Interviewer: A tryptophan sits among phenylalanines on the strands of barstar from Corynebacterium, beside an acidic helix. That is our target site, and the binder is a nanobody.

The target sequence is: MSVGRAYVAFDLDQVPHGDIQDFLHWFDLAAEFDDDSGTTTPELTRWYEALRAQYQPTPGWDGTKYFVARDFVWARISDAAAEDTARQLARELGVGFYITGDSTIKVELPDGTVIA

The starting nanobody is: QVQLVESGGGLVQPGGSLRLSCAASGFNFDFFDMNWVRQPPGKGLEWVSDISSAGDSTTYADSVEGRFTIIRDNDKKMVYLQMTSLKTEDTAVYYCARGTASGLYVGTLEGLSYEGQGTQVTVSS

Predicted structure:
Amino acid sequence: MSVGRAYVAFDLDQVPHGDIQDFLHWFDLAAEFDDDSGTTTPELTRWYEALRAQYQPTPGWDGTKYFVARDFVWARISDAAAEDTARQLARELGVGFYITGDSTIKVELPDGTVIA
Amino acid sequence: QVQLVESGGGLVQPGGSLRLSCAASGFNFDFFDMNWVRQPPGKGLEWVSDISSAGDSTTYADSVEGRFTIIRDNDKKMVYLQMTSLKTEDTAVYYCARGTASGLYVGTLEGLSYEGQGTQVTVSS
């Protein structure tokens, strides 16, 4: 059960990802200051729409919820099977991938590179 | 505007129980780790517990592990601290603190943001 994890897809052009600490610092600032505007890059829009079509929002603290910002999409998905789907979609669409709340802190790039 | 409002403190005998509450508003609560910290009389702040943004990972200071449980309710934007087997050493003002979205600084006072007035817990016979 992956309850509590959120999957983050992010735009490689705008988000620092060469060093894990720079990425994490960026994410803390983005989480605090960015808006759930519903508008993002075409690739992140595709990632979001594909996931939402399969894992529709549900109510509750453990439900499925999305946050769509300019440079990233945050997805908490109650169905544990979604992790592999979200990862594979990020790879296919050429965006970065990160899981919040995981004891293993890393960023996965679409070329297979892992930043940790 | 960020607000954290603590409540539920009081006077309790050693061995007793209390549940503290923290009501959060003014920020995207779901993104952030949430924390309890405490300030014993005449001492500095001491980190007590952390709960991850989605509530699936918790950590505790050694002095409270096994006796305290941190809980969150993201729909209601609430954090709780269930305290049992209370000791006189647990006497303190307890504060709810917003942590990070990334999970940096878990288990420390670093990166915590405090907005509330705290709630007093007094453990005395």

Designer: Every structure and outcome here is computed, not measured. Numbering runs sequentially along each chain, with no antibody scheme.

Interviewer: I'm curious whether serine in place of the binder's Thr100 leaves the target bound more firmly.

Designer: No, about as firmly, the prediction says. Threonine rests against target Asp28, while serine only grazes it, so that contact seems to matter little. The starting design remains the running best.

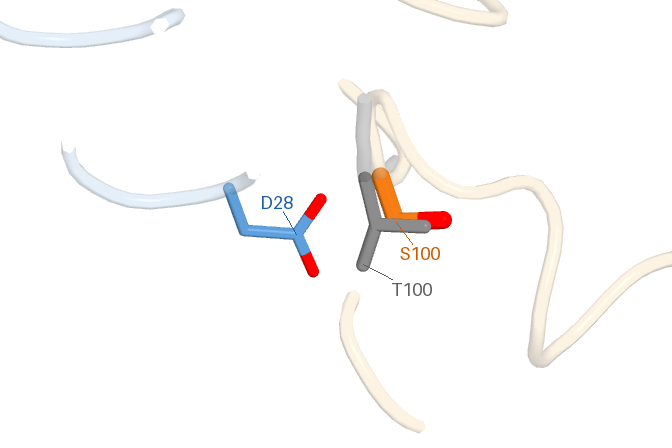
Serine (orange) in place of binder Thr100 (gray), with target Asp28 (blue). Each close-up shows one of several predicted models, with close polar atoms joined by dashes; some don't hold up in repeat predictions, and the text doesn't count them.

Interviewer: How would you describe the impact of alanine in place of the binder's Arg98?

Designer: Negative, most likely. Arginine forms a salt bridge with Glu32 on the target's helix, which a methyl group cannot do. That loss is a plausible cause, though the variant cannot be placed reliably.

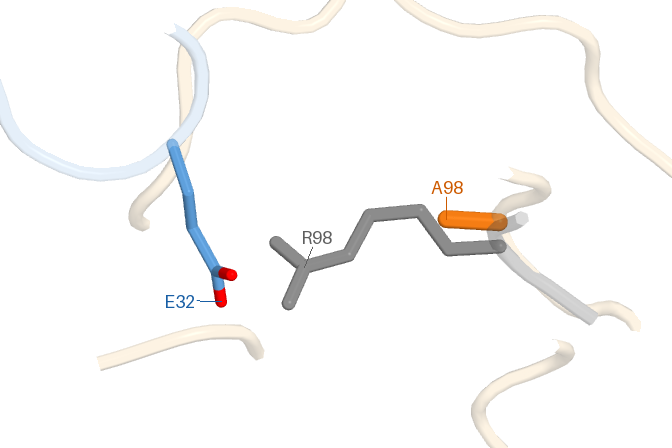
Alanine in place of binder Arg98, with target Glu32.

Interviewer: What's the verdict on leucine in place of the binder's Phe31, with histidine in place of its Leu104?

Designer: Favourable: predicted binding improves, making this the running best. Leucine occupies the same hydrophobic pocket as phenylalanine, lined by target Ala31, Phe67, Phe72 and Trp74. Position 104 moves from target Leu24 to Ile105, and binder Ser102 gains a backbone hydrogen bond with target Gly101. Neither edit can be credited alone.

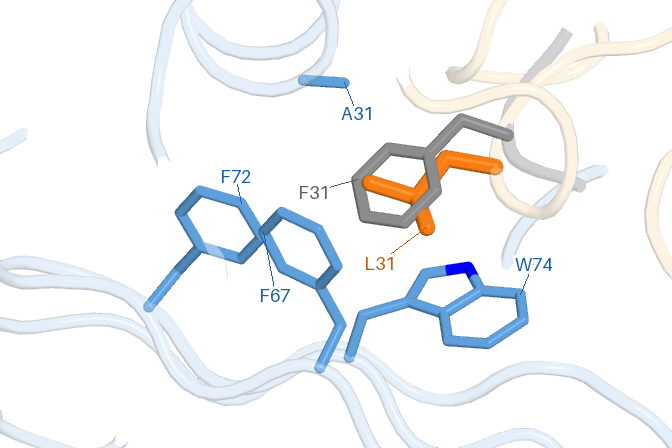
Leucine in place of binder Phe31, with target Ala31, Phe67, Phe72 and Trp74.

Interviewer: Does histidine in place of the binder's Arg98 hold the target more firmly than the running best?

Designer: No, about equally, as modelled. The salt bridge to target Glu32 becomes a hydrogen bond, and binder Asn28 picks up bonds to that glutamate's backbone, perhaps compensating. Arginine stays.

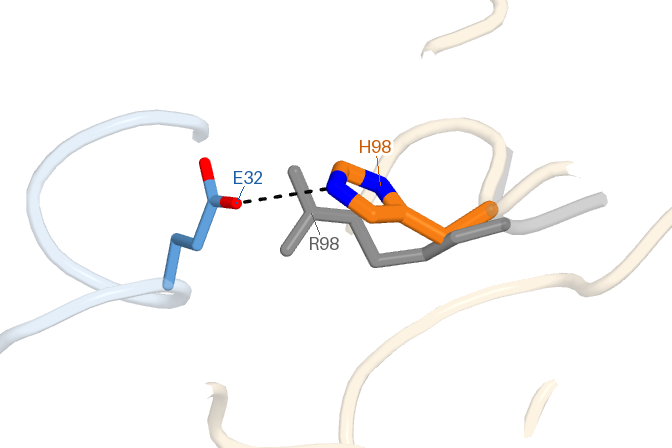
Histidine in place of binder Arg98, with target Glu32.

Interviewer: What impact does tryptophan in place of the binder's Ser53 have?

Designer: A negative one is predicted. Serine only brushes target Trp74 and Arg76, whereas tryptophan lies against both and bonds to the target's Gly4 backbone. But binder Ala54 loses target Arg76, so the large ring may crowd its neighbours.

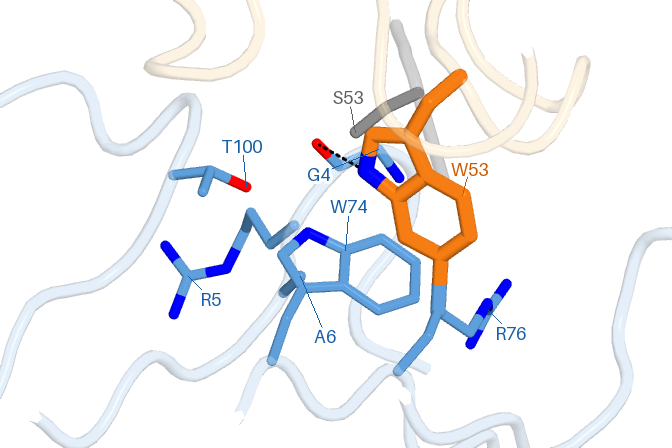
Tryptophan in place of binder Ser53, with target Gly4, Trp74 and Arg76.

Interviewer: And the verdict on valine in place of the binder's Asn28?

Designer: Unfavourable, with weaker predicted binding. Both residues touch target Phe67, but asparagine also hydrogen-bonds to the target backbone at Ala31 and Asp34. Valine's side chain cannot, which probably explains the drop.

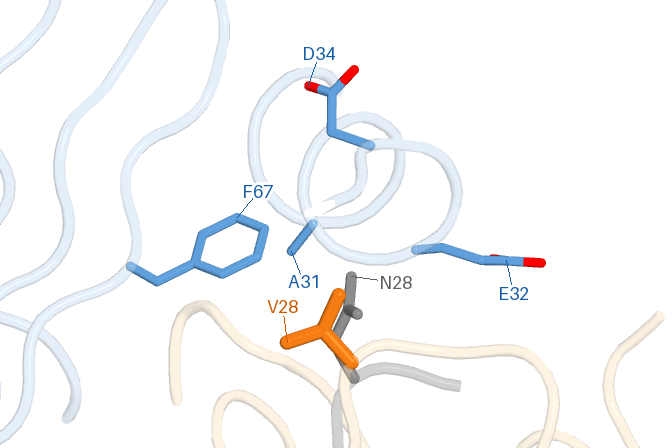
Valine in place of binder Asn28, with target Ala31, Asp34 and Phe67.

Interviewer: Is the target held more firmly with aspartate in place of the binder's Ala54 and isoleucine in place of its Ser102?

Designer: No, less firmly, by prediction. Serine hydrogen-bonds to target Asp28 through both side chain and backbone, and isoleucine trades those bonds for contact with target Leu24. Aspartate touches target Gly4 and Arg76 without forming a salt bridge. Either edit could be responsible.

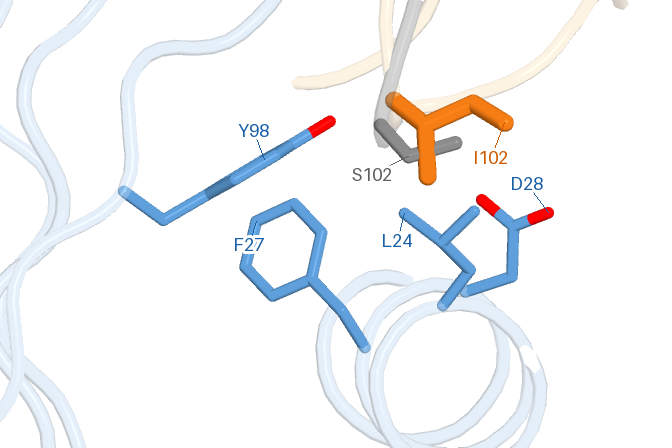
Isoleucine in place of binder Ser102, with target Leu24, Asp28 and Tyr98.

Interviewer: How would you describe the effect of tyrosine in place of the binder's Leu31?

Designer: Negative, in the model. Tyrosine keeps the pocket contacts and adds a hydrogen bond to target Asp34, but binder Asn28 loses its bonds to the target backbone. The new bond may displace more useful ones.

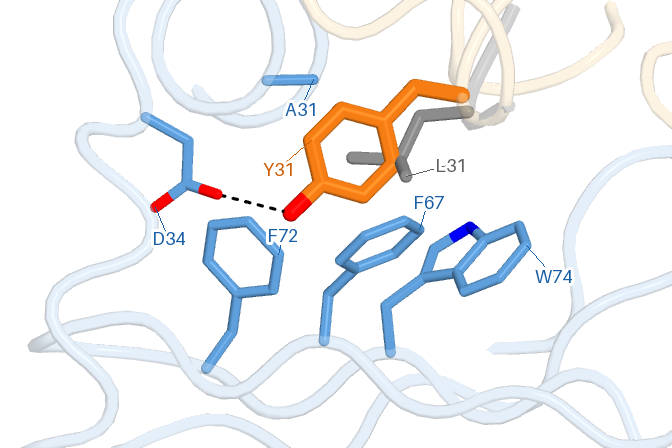
Tyrosine in place of binder Leu31, with target Ala31, Asp34, Phe67, Phe72 and Trp74.

Interviewer: What's the verdict on tryptophan in place of the binder's Leu31, plus threonine in place of its Gly103?

Designer: Unfavourable, with far weaker binding expected. Tryptophan additionally reaches target Phe27, while threonine just skims target Ile105. The nanobody shifts, separating its Phe32 from target Glu32 and breaking its Asn28 bond to target Asp34. The pocket may be overfilled, but losing glycine's flexibility could also matter.

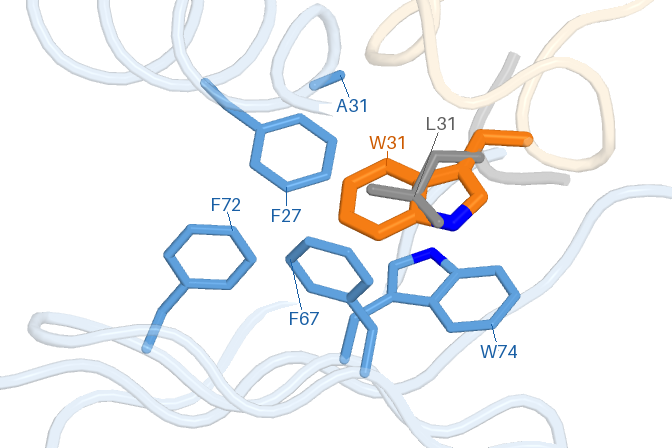
Tryptophan in place of binder Leu31, with target Phe27, Ala31, Phe67, Phe72 and Trp74.

Interviewer: I'd appreciate your insight on isoleucine in place of the binder's Leu31. Is the grip firmer?

Designer: No, it is predicted to loosen. Isoleucine keeps target Ala31 and Trp74 but misses Phe67 and Phe72. It matches leucine in size but branches nearer the backbone, so shape appears to count.

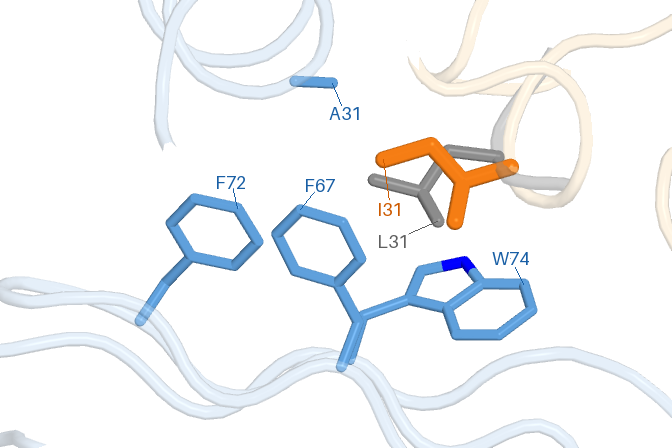
Isoleucine in place of binder Leu31, with target Ala31, Phe67, Phe72 and Trp74.

Interviewer: What is the impact of serine in place of the binder's Asp56?

Designer: Positive, the prediction suggests, and this becomes the running best. The position leaves target Val3 for Trp61, a loop residue that binder Ile51 now meets too. The backbone of binder Ser53 also gains a hydrogen bond to target Arg76. A small, neutral residue may let this whole stretch settle better.

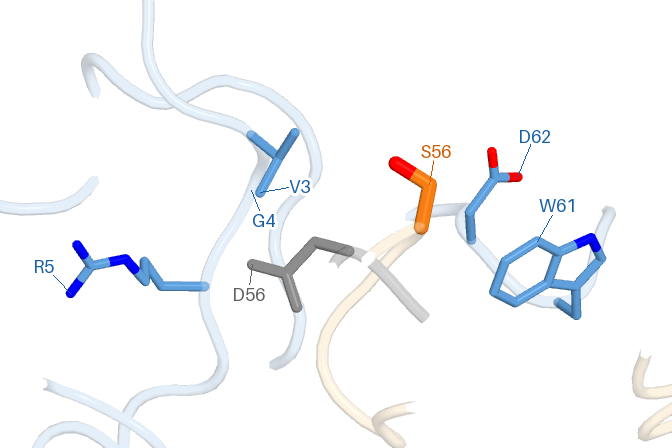
Serine in place of binder Asp56, with target Val3, Trp61 and Asp62.

Interviewer: Your verdict on arginine in place of the binder's Asn28?

Designer: Unfavourable: computed binding weakens. Arginine keeps asparagine's contacts and adds a bond to the target's Glu32 backbone. The cost may lie elsewhere, since binder Ile51 loses target Trp61 and binder Ser53 loses its bond to target Arg76.

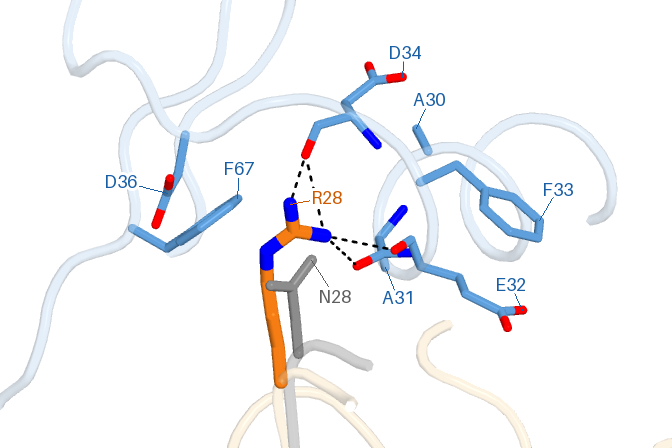
Arginine in place of binder Asn28, with target Ala31, Glu32, Asp34 and Phe67.

Interviewer: Does tyrosine in place of the binder's Ser102 leave the target more firmly bound?

Designer: Yes, more firmly, as predicted, and the edit joins the running best. Serine's side-chain bond to target Asp28 and backbone bond to Gly101 go, but the backbone bonds to target Asp28 and Tyr98 survive. The ring lies across both residues and target Leu24, and that broader cover probably provides the gain.

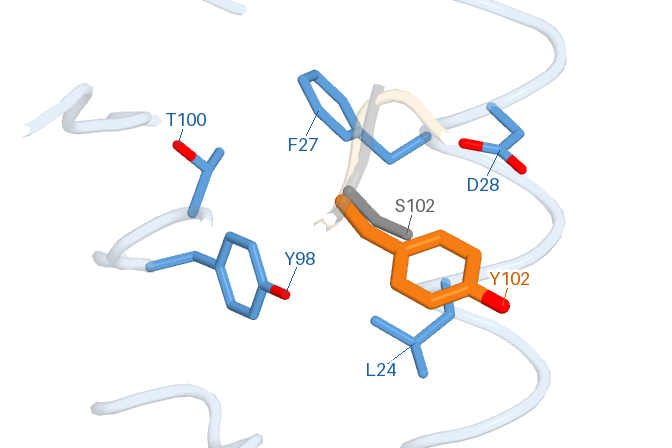
Tyrosine in place of binder Ser102, with target Leu24, Asp28 and Tyr98.

Interviewer: How would you describe the impact of tryptophan in place of the binder's Ser53, together with histidine in place of its Arg98?

Designer: Strongly negative, by prediction. Tryptophan spreads over target Gly4, Arg5, Ala6, Trp74 and Arg76, but serine's backbone bond to Arg76 disappears. Histidine swaps the salt bridge with target Glu32 for a hydrogen bond, and binder Ile51 leaves target Trp61. The earlier single edits point toward tryptophan, but they come from a different running best.

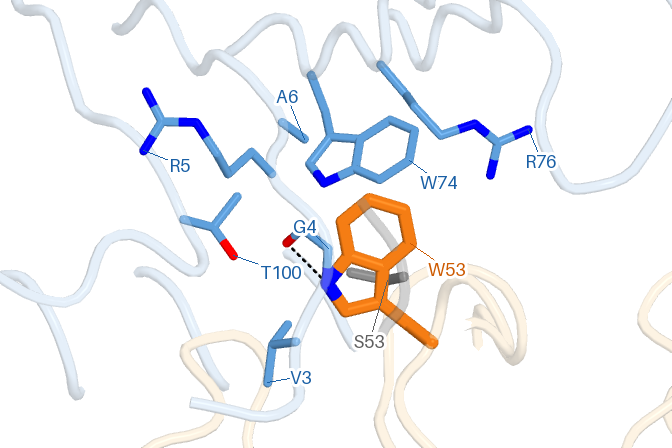
Tryptophan in place of binder Ser53, with target Gly4, Arg5, Ala6, Trp74 and Arg76.

Interviewer: What's the verdict on phenylalanine in place of the binder's Ala54, with glycine in place of its Tyr102?

Designer: Unfavourable, with weaker modelled binding. Phenylalanine adds contacts with target Arg76, Thr100 and Gly101. Glycine gives up the tyrosine ring's contacts and the backbone bond to target Asp28. That loss may dominate, though the two effects cannot be separated.

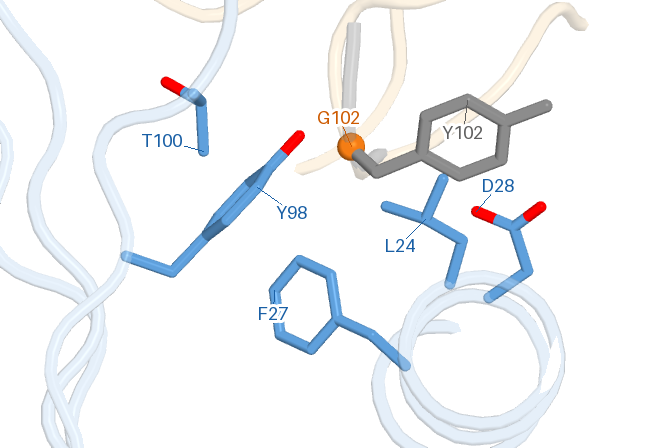
Glycine in place of binder Tyr102, with target Leu24, Asp28 and Tyr98.

Interviewer: I'm curious whether tyrosine in place of the binder's Arg98 gives a firmer hold.

Designer: No, a far weaker one is predicted. Tyrosine touches and hydrogen-bonds to target Glu32, with no salt bridge. Histidine alone tolerates losing that bridge, so bulk may be the trouble: binder Leu31 loses target Phe72, and binder Ile51 and Ser53 lose their holds on target Trp61 and Arg76.

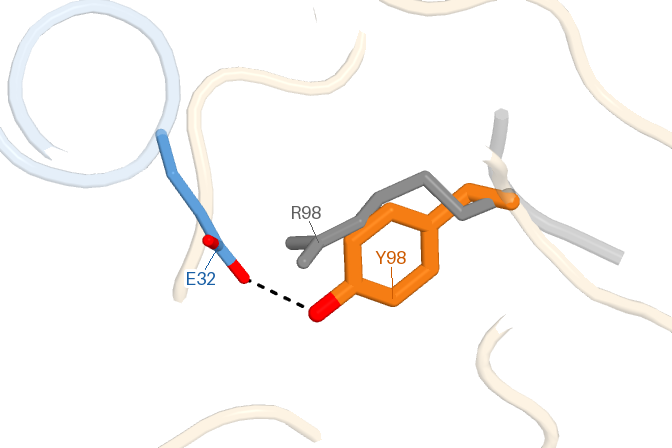
Tyrosine in place of binder Arg98, with target Glu32.

Interviewer: And the impact of aspartate in place of the binder's Asn28?

Designer: Strongly negative, as computed. No reliable arrangement emerges, so the reason is an inference. Aspartate cannot donate asparagine's hydrogen bonds to the target backbone, and it would bring negative charge near target Glu32 and Asp34.

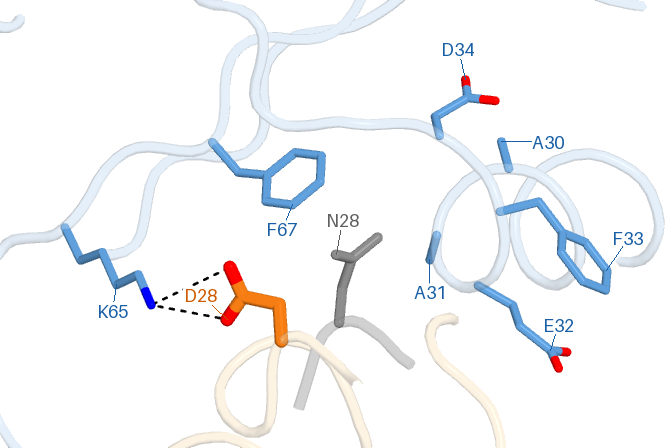
Aspartate in place of binder Asn28, with target Ala31, Glu32, Asp34 and Phe67.

Interviewer: Which design is best overall?

Designer: The nanobody carrying Leu31, Ser56, Tyr102 and His104. It is predicted to bind far better than the start, with a confidently modelled interface.

Its sequence is: QVQLVESGGGLVQPGGSLRLSCAASGFNFDLFDMNWVRQPPGKGLEWVSDISSAGSSTTYADSVEGRFTIIRDNDKKMVYLQMTSLKTEDTAVYYCARGTAYGHYVGTLEGLSYEGQGTQVTVSS

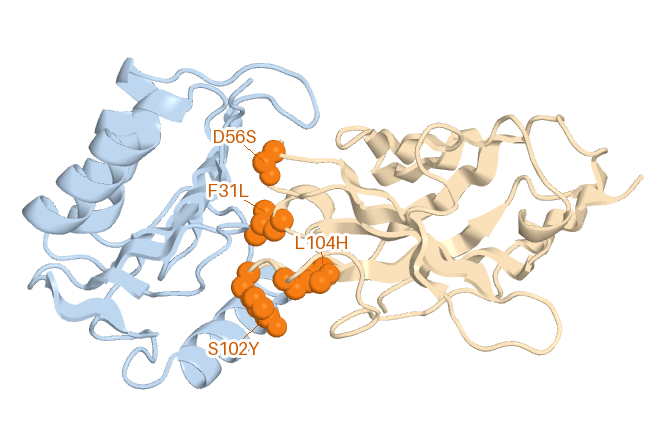
The final complex, with the target pale blue, the binder pale orange and side chains that differ from the start as orange spheres.

Interviewer: So what does this target want from a binder?

Designer: The predictions favour leucine at binder position 31, in the pocket beside target Trp74, and tyrosine at 102, covering target Leu24, Asp28 and Tyr98. They favour asparagine at binder position 28 for bonding to the target backbone, and arginine at 98 facing target Glu32, with histidine tolerated as a single edit. Serines at binder positions 53 and 56 suit the surface around target Arg76 and Trp61. Binder Asp30 also pairs with target Lys65, though no variant tests it.

On the binder, the predictions discourage tyrosine or isoleucine at 31, tryptophan at 53, alanine or tyrosine at 98, and valine, arginine or aspartate at 28. A larger side chain that gains contacts locally often costs others across the interface.